Side-chain replacements in a minibinder directed at a Streptomyces GAF domain-containing protein

A methionine on one of the target's helices lies at the centre of the binding site, with a tryptophan and several arginines nearby. The target is a GAF domain-containing protein from Streptomyces, and the sequence used may represent a single domain of it. All structures and binding effects described here are computed, and none is an experimental measurement.

Target sequence: MLSAALNRVLEITQTGMGNVQLAESGRLRMVRHSGLAREFTSYFAFVDQQTTSCAQAAEQRRQVTVRDVATEDVFDEGSRQVILRAGSRGCHSVPLVNRAGVAIGMVSSHHERPLPGFSPAQLRVLETSGVMVGRWLSRHRRTVVLDALAHLHTAATAQR

Starting binder, 63 residues: DLSDLPPKDQEQARISISLGLYFLNAGIKNPKTSRRDLIDFILFFRDFFEDEVIKPAKRRAAQ

Predicted complex (target, then binder):
Amino acid sequence: MLSAALNRVLEITQTGMGNVQLAESGRLRMVRHSGLAREFTSYFAFVDQQTTSCAQAAEQRRQVTVRDVATEDVFDEGSRQVILRAGSRGCHSVPLVNRAGVAIGMVSSHHERPLPGFSPAQLRVLETSGVMVGRWLSRHRRTVVLDALAHLHTAATAQR
Amino acid sequence: DLSDLPPKDQEQARISISLGLYFLNAGIKNPKTSRRDLIDFILFFRDFFEDEVIKPAKRRAAQ
Repeated sequence: MLSAALNRVLEITQTGMGNVQLAESGRLRMVRHSGLAREFTSYFAFVDQQTTSCAQAAEQRRQVTVRDVATEDVFDEGSRQVILRAGSRGCHSVPLVNRAGVAIGMVSSHHERPLPGFSPAQLRVLETSGVMVGRWLSRHRRTVVLDALAHLHTAATAQR
Repeated sequence: DLSDLPPKDQEQARISISLGLYFLNAGIKNPKTSRRDLIDFILFFRDFFEDEVIKPAKRRAAQ
């Protein structure tokens, strides 16, 4: 699901660079990435203190478009330089939201050139993707816990 | 069935169906996907479509 979601967002936004983050104890943890250098993925492995477009999208519970990373006020200077060194000049963040509209994850695209913005049609497809994936993740998270408990039970009985 | 919806709701329905088919197809192409996983996604998509397309359309029609 997460890799397919990343690939769909990259397809809609027409880029080969992007990542997926999941909300974890008050921070975002990067769980998938494509086309991004190790400096970027190491710096943004966890987002908790950095001012970034994905943090802003999570707080606002809506999509955030940064047209030009070099000039937008969304980023602290450290984050800006890491993003620019990765070759990203524009970025877009889409929250993965649960039934309550809370961001439980994020999918972001990164672009080699400043973005002109996205059409309302593109934004609606991206928003719908975030809602669908977010709803699926909420369902799957509960199933994973139940599967883990069942797996432990099976392992215990297999010993004797 | 979509022809019964206002044009705005028809567009949201088309977007949702296209995305549902995209994720279903991604699951079919993955050799680790079980039949149960596919059925689970189909049931999920049915509920998603009701919640995000049908119910909002009914609320707008009531205004």

In the starting model, the binder's first helix presents Gln12, Ile15, Leu19, Tyr22 and Phe23 to the target. Its second helix presents Phe41, Phe44, Phe45 and Phe48, together with the acidic Asp40, Asp51 and Glu52. Each round modifies the best design so far, called the parent, and is compared with it. Replacements are always in the binder.

Round 1. The replacements are Asp40 to Leu and Phe44 to Trp. In the parent, Asp40 forms a salt bridge with target Arg139, and Phe44 lies against target Met132, Arg135, Trp136 and Arg139. Our calculations indicate that the pair disfavors complex formation, so the parent is kept. Trp44 reaches the same residues as the phenylalanine, whereas Leu40 makes no lasting contact, and binder Glu52 slips off target Val131. The cost may come from the lost charge pair, the bulkier ring or both.

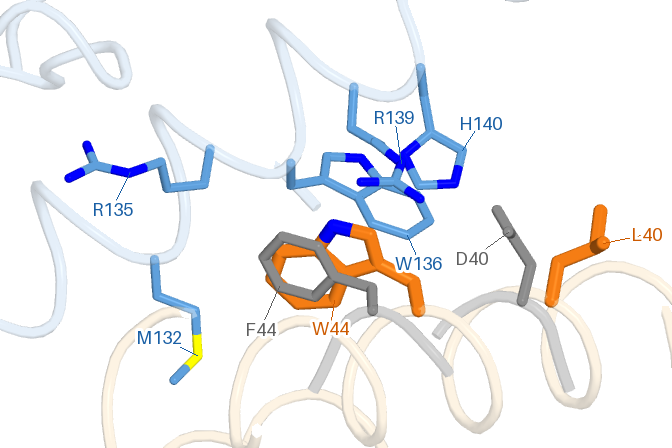
Phe44 to Trp and Asp40 to Leu beside target Met132, Arg135, Trp136 and Arg139, with old side chains in gray, new ones in orange and target residues in blue. The close-ups each come from a single predicted structure, whose polar contacts are dashed; the text follows the consensus of the predictions, so the two can differ.

Round 2. Tyr22 to Phe, Phe23 to Ile and Phe48 to Tyr are made together. Tyr22 rests on target Ala4 and Arg8 and hydrogen-bonds to their backbone. Phe23 touches target Met1, Ala4, Ala5, Met132 and Val133, while Phe48 covers target Val131, Met132 and Arg135. Grafting these replacements onto the parent is predicted to loosen its grip, and they are dropped. Phe22, lacking the hydroxyl, loses the hydrogen bonds and sits against target Asn7 and Arg8. Ile23 reaches only Met1, and Tyr48 keeps the earlier partners. The losses on the first helix are the likeliest cause.

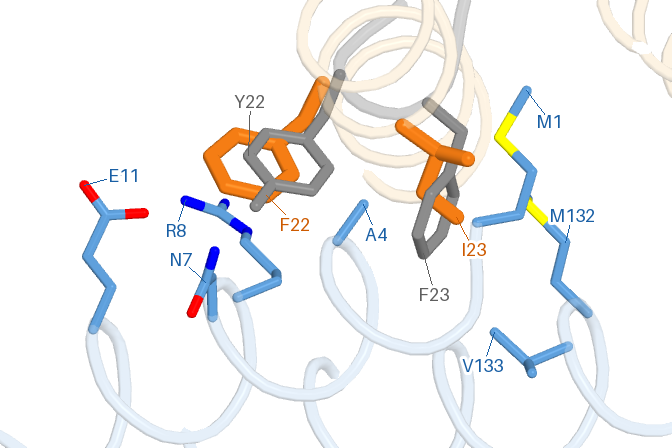
Phe23 to Ile and Tyr22 to Phe, with target Met1, Ala4, Asn7, Arg8, Met132 and Val133.

Round 3. Gln12 to Glu is combined with Phe48 to Tyr. Gln12 hydrogen-bonds to target Thr128, and Phe48 contacts target Val131, Met132 and Arg135. The modelled hold on the target is looser than the parent's, and the parent stays. Glu12 trades the hydrogen bond for a salt bridge with target Arg124, while Tyr48 preserves the ring's contacts. Binder Asp47 and Glu52 also pair with target Arg139 and Arg99, respectively, although Glu52 leaves Val131. Exposed salt bridges compete with water and may be worth too little to offset the lost contacts or the added hydroxyl.

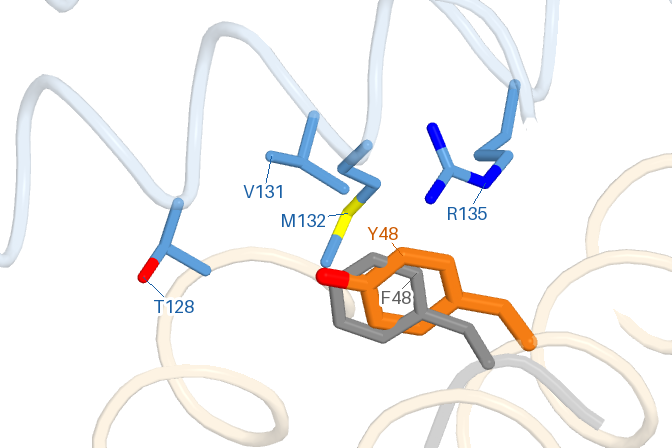
Phe48 to Tyr, with target Thr128, Val131, Met132 and Arg135.

Round 4. The replacements are Ile15 to Glu and Asp51 to Ile. Ile15 sits against target Arg124, Val125 and Thr128, and Asp51 pairs with target Arg99. With the parent as the baseline, predicted affinity falls sharply, and neither replacement is retained. The variant cannot be placed reliably on the target, so its contacts are unknown. Putting a charge into a packed position while removing one from a salt bridge could plausibly harm both sites.

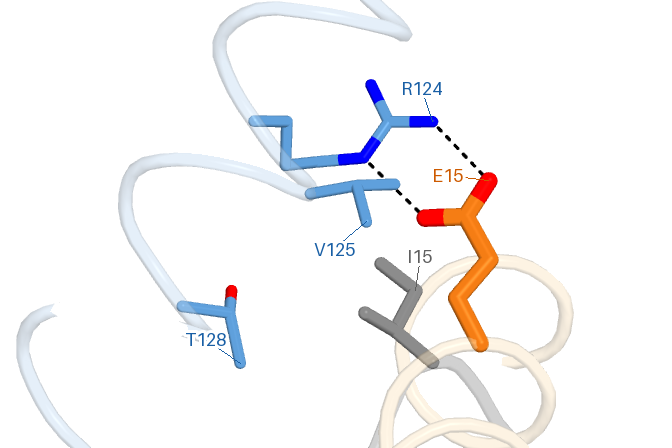
Ile15 to Glu, with target Arg124, Val125 and Thr128.

Round 5. Ser16 to Thr and Gly27 to Leu both lie in the first helix. Ser16 only grazes target Thr128 and Met132, and Gly27 has no persistent partner. Judged against the parent, the variant's computed hold is firmer, and it becomes the new parent. Thr16 remains marginal, and Leu27 just reaches target Met1. Binder Leu19 adds a contact with target Val125, while Glu52 no longer rests on target Val131 and Arg135. These small shifts explain little, although replacing a flexible glycine with leucine may steady the helix.

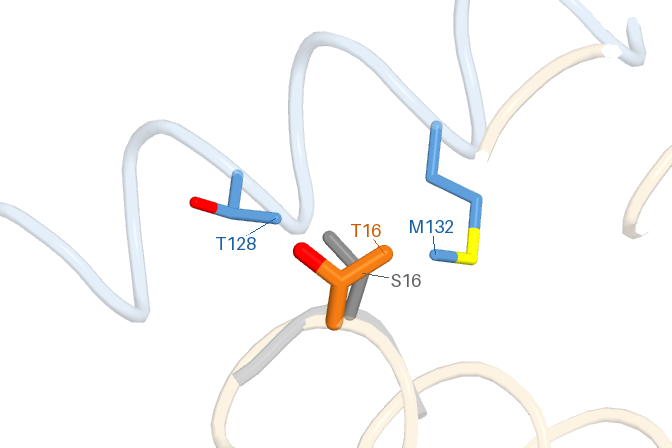
Ser16 to Thr, with target Thr128 and Met132.

Round 6. The replacements are Lys8 to Glu, Leu38 to Ile and Lys55 to Glu, at binder positions with no stable target contact. The calculations indicate that the set favors complex formation, and all of it passes into the parent. The new side chains also stay clear of the target, so contacts do not account for the gain. Exchanging lysines for glutamates makes the binder more negative, which may suit this arginine-rich site at a distance.

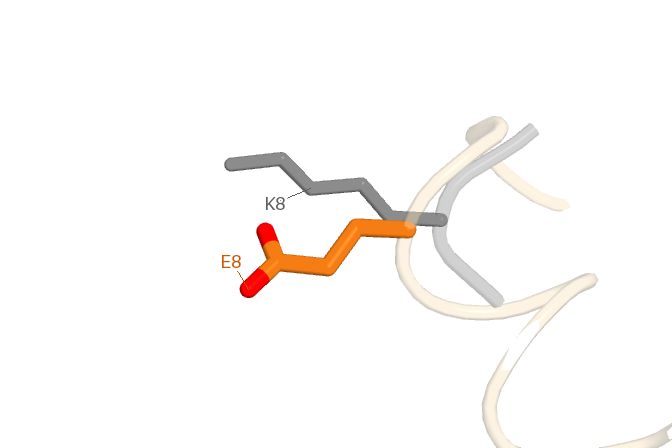
Lys8 to Glu in the binder, with no target residue near enough to be drawn.

Round 7. Leu19 to Ile is paired with Phe23 to Ser. Leu19 fits among target Arg8, Val125, Thr128, Ser129 and Met132, and Phe23 bridges target Met1, Ala4 and Ala5 to Met132 and Val133. The predicted grip loosens greatly, and the parent stands. Ile19 loses Arg8 and Val125, and Ser23 retains only Met1. Binder Tyr22, though unchanged, loses its hydrogen bonds to the target backbone. A small polar residue probably leaves the phenylalanine's space unfilled, and the earlier branching of isoleucine may shorten the reach of position 19.

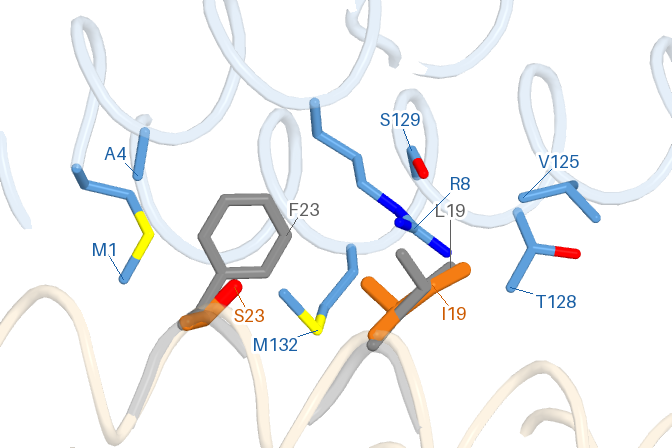
Leu19 to Ile and Phe23 to Ser, with target Met1, Ala4, Arg8, Val125, Thr128, Ser129 and Met132.

Round 8. The replacements are Gln12 to Ile and Phe44 to Ala. Gln12 now leans on target Arg124 as well as bonding to Thr128, and Phe44 spans target Met132, Arg135, Trp136 and Arg139. The pair leaves the modelled hold much looser and is set aside. Ile12 has no steady partner, Ala44 keeps only Arg135 and Trp136, and binder Ile15 loses its packing altogether. New contacts appear, including binder Arg36 with target Thr143 and a backbone hydrogen bond between binder Asp37 and target Trp136. The pattern suggests that the binder tilts when the polar anchor and the ring are removed together.

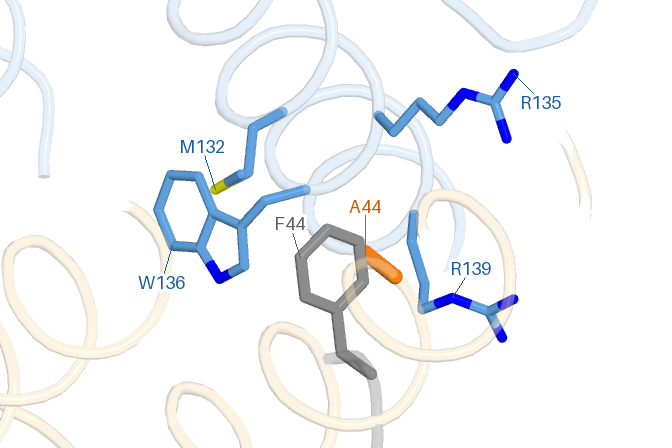
Phe44 to Ala, with target Met132, Arg135, Trp136 and Arg139.

Round 9. Ile15 to Val accompanies Asp40 to Met. Ile15 contacts target Arg124, Val125 and Thr128, while Asp40 in the present parent merely brushes target Trp136 and His140. Predicted affinity stays near baseline, and the parent is unchanged. Val15 keeps Val125 and Thr128, binder Glu11 moves against the vacated Arg124, and Met40 settles on Trp136. Both positions may tolerate these replacements, or a small loss and a small gain may cancel.

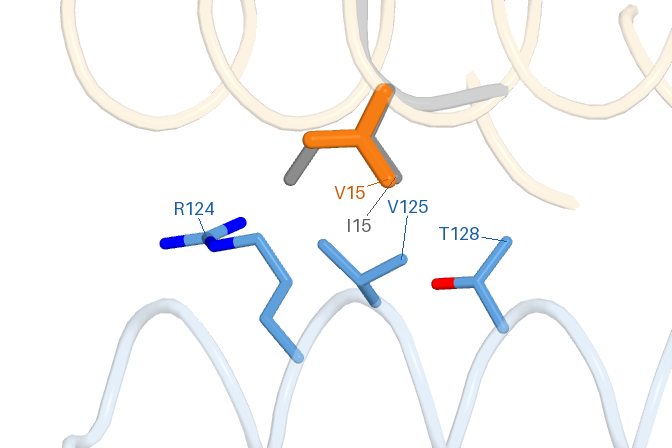
Ile15 to Val, with target Arg124, Val125 and Thr128.

Round 10. The replacements are Gln12 to Tyr, Phe48 to Met and Asp51 to Trp. Gln12 engages target Arg124 and Thr128, Phe48 covers target Val131, Met132 and Arg135, and Asp51 forms salt bridges with target Arg99 and Arg135. Judged against the parent, the computed hold is far looser, and the variant is discarded. Tyr12 scarcely reaches Thr128, Met48 loses Arg135, and Trp51 finds no consistent partner. The added rings apparently supply nothing to replace the polar interactions, though the share of each replacement is unknown.

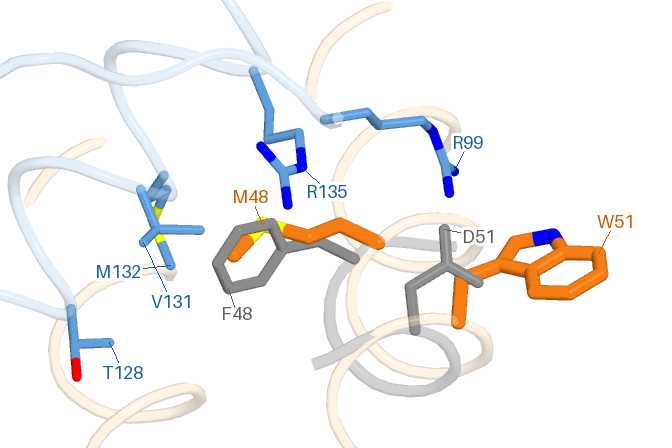
Phe48 to Met and Asp51 to Trp, with target Arg99, Val131, Met132 and Arg135.

Round 11. Ile15 to Leu is made with Phe23 to Trp. Ile15 lies on target Arg124, Val125 and Thr128, and Phe23 on target Met1, Ala4, Ala5, Met132 and Val133. Our calculations indicate that complex formation is strongly disfavored, so the parent remains. Leu15 keeps the same partners, but Trp23 loses both alanines. Binder Tyr22 gives up its backbone hydrogen bonds and Leu19 leaves target Ser129, although Asp40 gains target Trp136. The indole may be too large to seat properly, displacing its neighbors on the first helix.

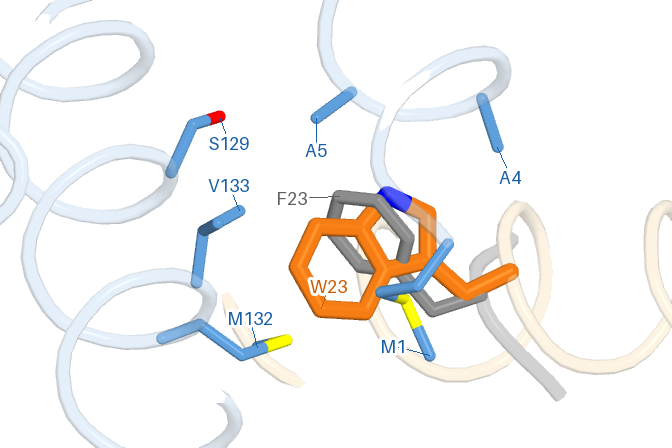
Phe23 to Trp, with target Met1, Ala4, Ala5, Met132 and Val133.

Round 12. The replacements are Phe44 to Lys and Asp47 to Glu. Phe44 contacts target Met132, Arg135, Trp136 and Arg139, and Asp47 pairs with that same Arg139. Grafting them onto the parent loosens its predicted grip markedly, and they are not carried forward. Glu47 preserves the salt bridge, whereas Lys44 touches only Arg139. Binder Glu8 gains a salt bridge with target Arg124, while binder Gln12 and Leu27 lose their packing on Arg124 and Met1, respectively. Lysine is the more likely cause, since it removes a flat nonpolar surface and brings positive charge near arginines.

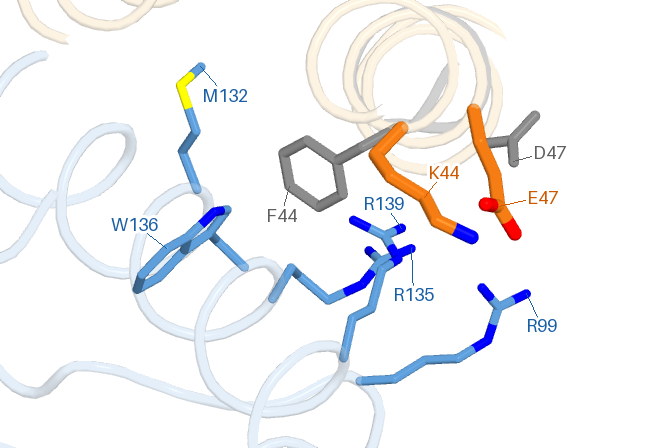
Phe44 to Lys and Asp47 to Glu, with target Arg99, Met132, Arg135, Trp136 and Arg139.

Round 13. Leu27 to Trp is combined with Phe44 to Asn. Leu27 now rests on target Met1, and Phe44 occupies its site between target Met132, Arg135, Trp136 and Arg139. The modelled hold ends up much looser than that of the parent, which is kept. Trp27 reaches both Met1 and Trp136, but binder Phe41 loses Trp136. Asn44 contacts only Arg139, to which it hydrogen-bonds. That bond probably cannot repay the lost ring packing, and Trp27 may also crowd Phe41.

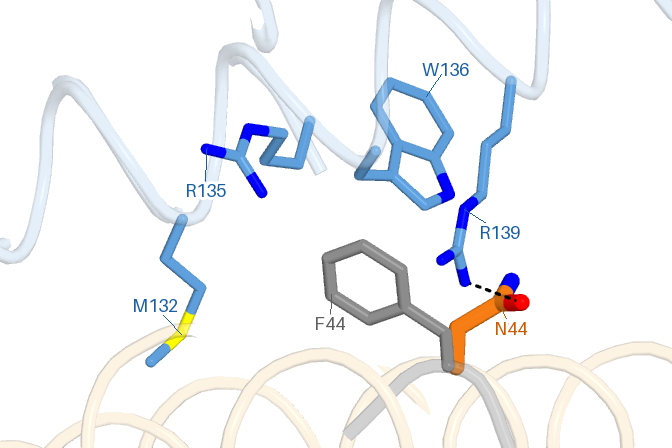
Phe44 to Asn, with target Met132, Arg135, Trp136 and Arg139.

Round 14. The replacements are Leu19 to Arg and Phe44 to Leu. Both original residues touch target Met132, with Leu19 also reaching Arg8, Val125, Thr128 and Ser129, and Phe44 reaching Arg135, Trp136 and Arg139. Relative to the parent, predicted affinity drops steeply, and the pair is abandoned. No dependable bound arrangement emerges. A long, positively charged side chain is likely to fit poorly in the space beside target Arg8, so the result says little about Leu44 alone.

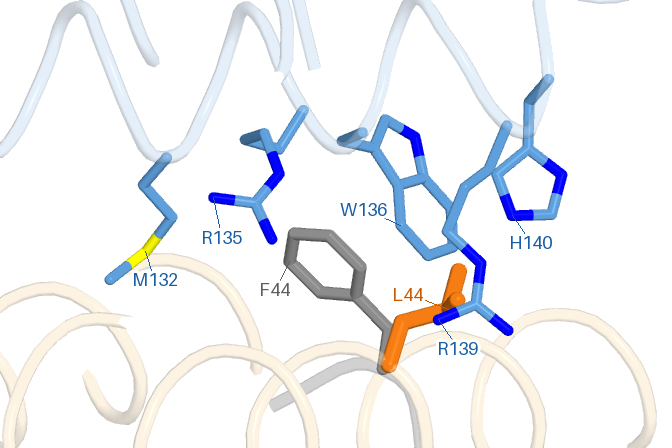
Phe44 to Leu, with the variant laid onto the parent's pose beside target Met132, Arg135, Trp136 and Arg139.

Round 15. Phe41 to Met is made with Phe44 to Tyr. Phe41 contacts target Met1 and Trp136, and Phe44 contacts target Met132, Arg135, Trp136 and Arg139. The variant's computed hold is looser, and the parent is retained. Met41 keeps the same partners, while binder Leu27 loses Met1. Tyr44 hydrogen-bonds to the backbone of Met132 and Trp136 but no longer packs against Met132. Accommodating the hydroxyl may cost more than those bonds return, and the flexible methionine could also contribute.

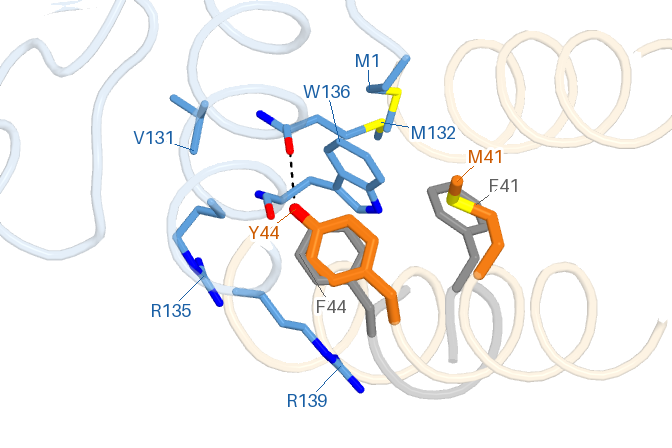
Phe44 to Tyr and Phe41 to Met, with target Met1, Met132, Arg135, Trp136 and Arg139.

Round 16. The replacements are Gly20 to Phe and Glu52 to Trp. Gly20 lies at the fringe of target Met132, and Glu52 in this parent touches target Val131 and forms a salt bridge with Arg135. The calculations indicate that the pair favors complex formation, and both are adopted. Phe20 still makes only slight contact with Met132. Trp52 gives up the salt bridge but lies across target Glu127, Thr128 and Val131 and hydrogen-bonds to Thr128, while binder Asp40 gains target Trp136. The broader coverage by the indole is a plausible source of the gain, although removing another helical glycine may also help.

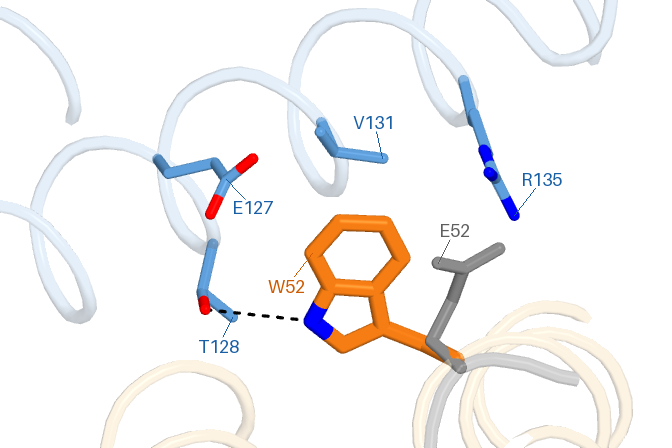
Glu52 to Trp, with target Glu127, Thr128, Val131 and Arg135.

The design from round 16 is the best overall, with much stronger predicted binding than the starting binder and a confidently modelled interface. It carries Lys8 to Glu, Ser16 to Thr, Gly20 to Phe, Gly27 to Leu, Leu38 to Ile, Glu52 to Trp and Lys55 to Glu.

Final binder: DLSDLPPEDQEQARITISLFLYFLNALIKNPKTSRRDIIDFILFFRDFFEDWVIEPAKRRAAQ

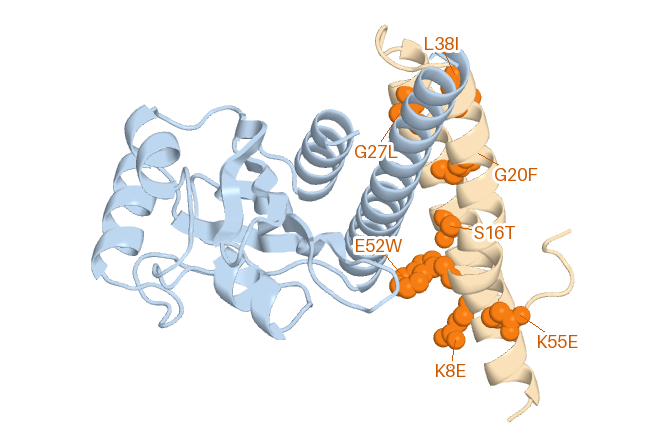
The whole final complex, with the target in pale blue, the binder in pale orange and the side chains that differ from the start as orange spheres.

The predictions favor a nonpolar core around target Met132, formed by binder Leu19 and the phenylalanines at 23, 44, 45 and 48, with Phe41 against target Met1 and Trp136. Fit appears to matter as much as hydrophobicity, since every variant altering position 19, 23, 44 or 48 fares worse, whether the new residue is smaller, larger or more polar. Because replacements always come in groups, these preferences remain inferences.

Around the core, the predictions favor a branched nonpolar residue at binder position 15, Gln12 for its hydrogen bond to target Thr128, and Tyr22 for its bonds to the backbone of target Ala4 and Arg8. Acidic residues at binder positions 47 and 51 complement target Arg139 and Arg99, and binder Arg36 pairs with target Asp147 in the final model. The computed gains come from the periphery, in variants with tryptophan at 52, nonpolar residues in place of the glycines at 20 and 27, and a more negative surface. The models argue against placing charge at binder positions 15, 19 or 44, making position 51 hydrophobic, or giving up core packing for an extra hydrogen bond.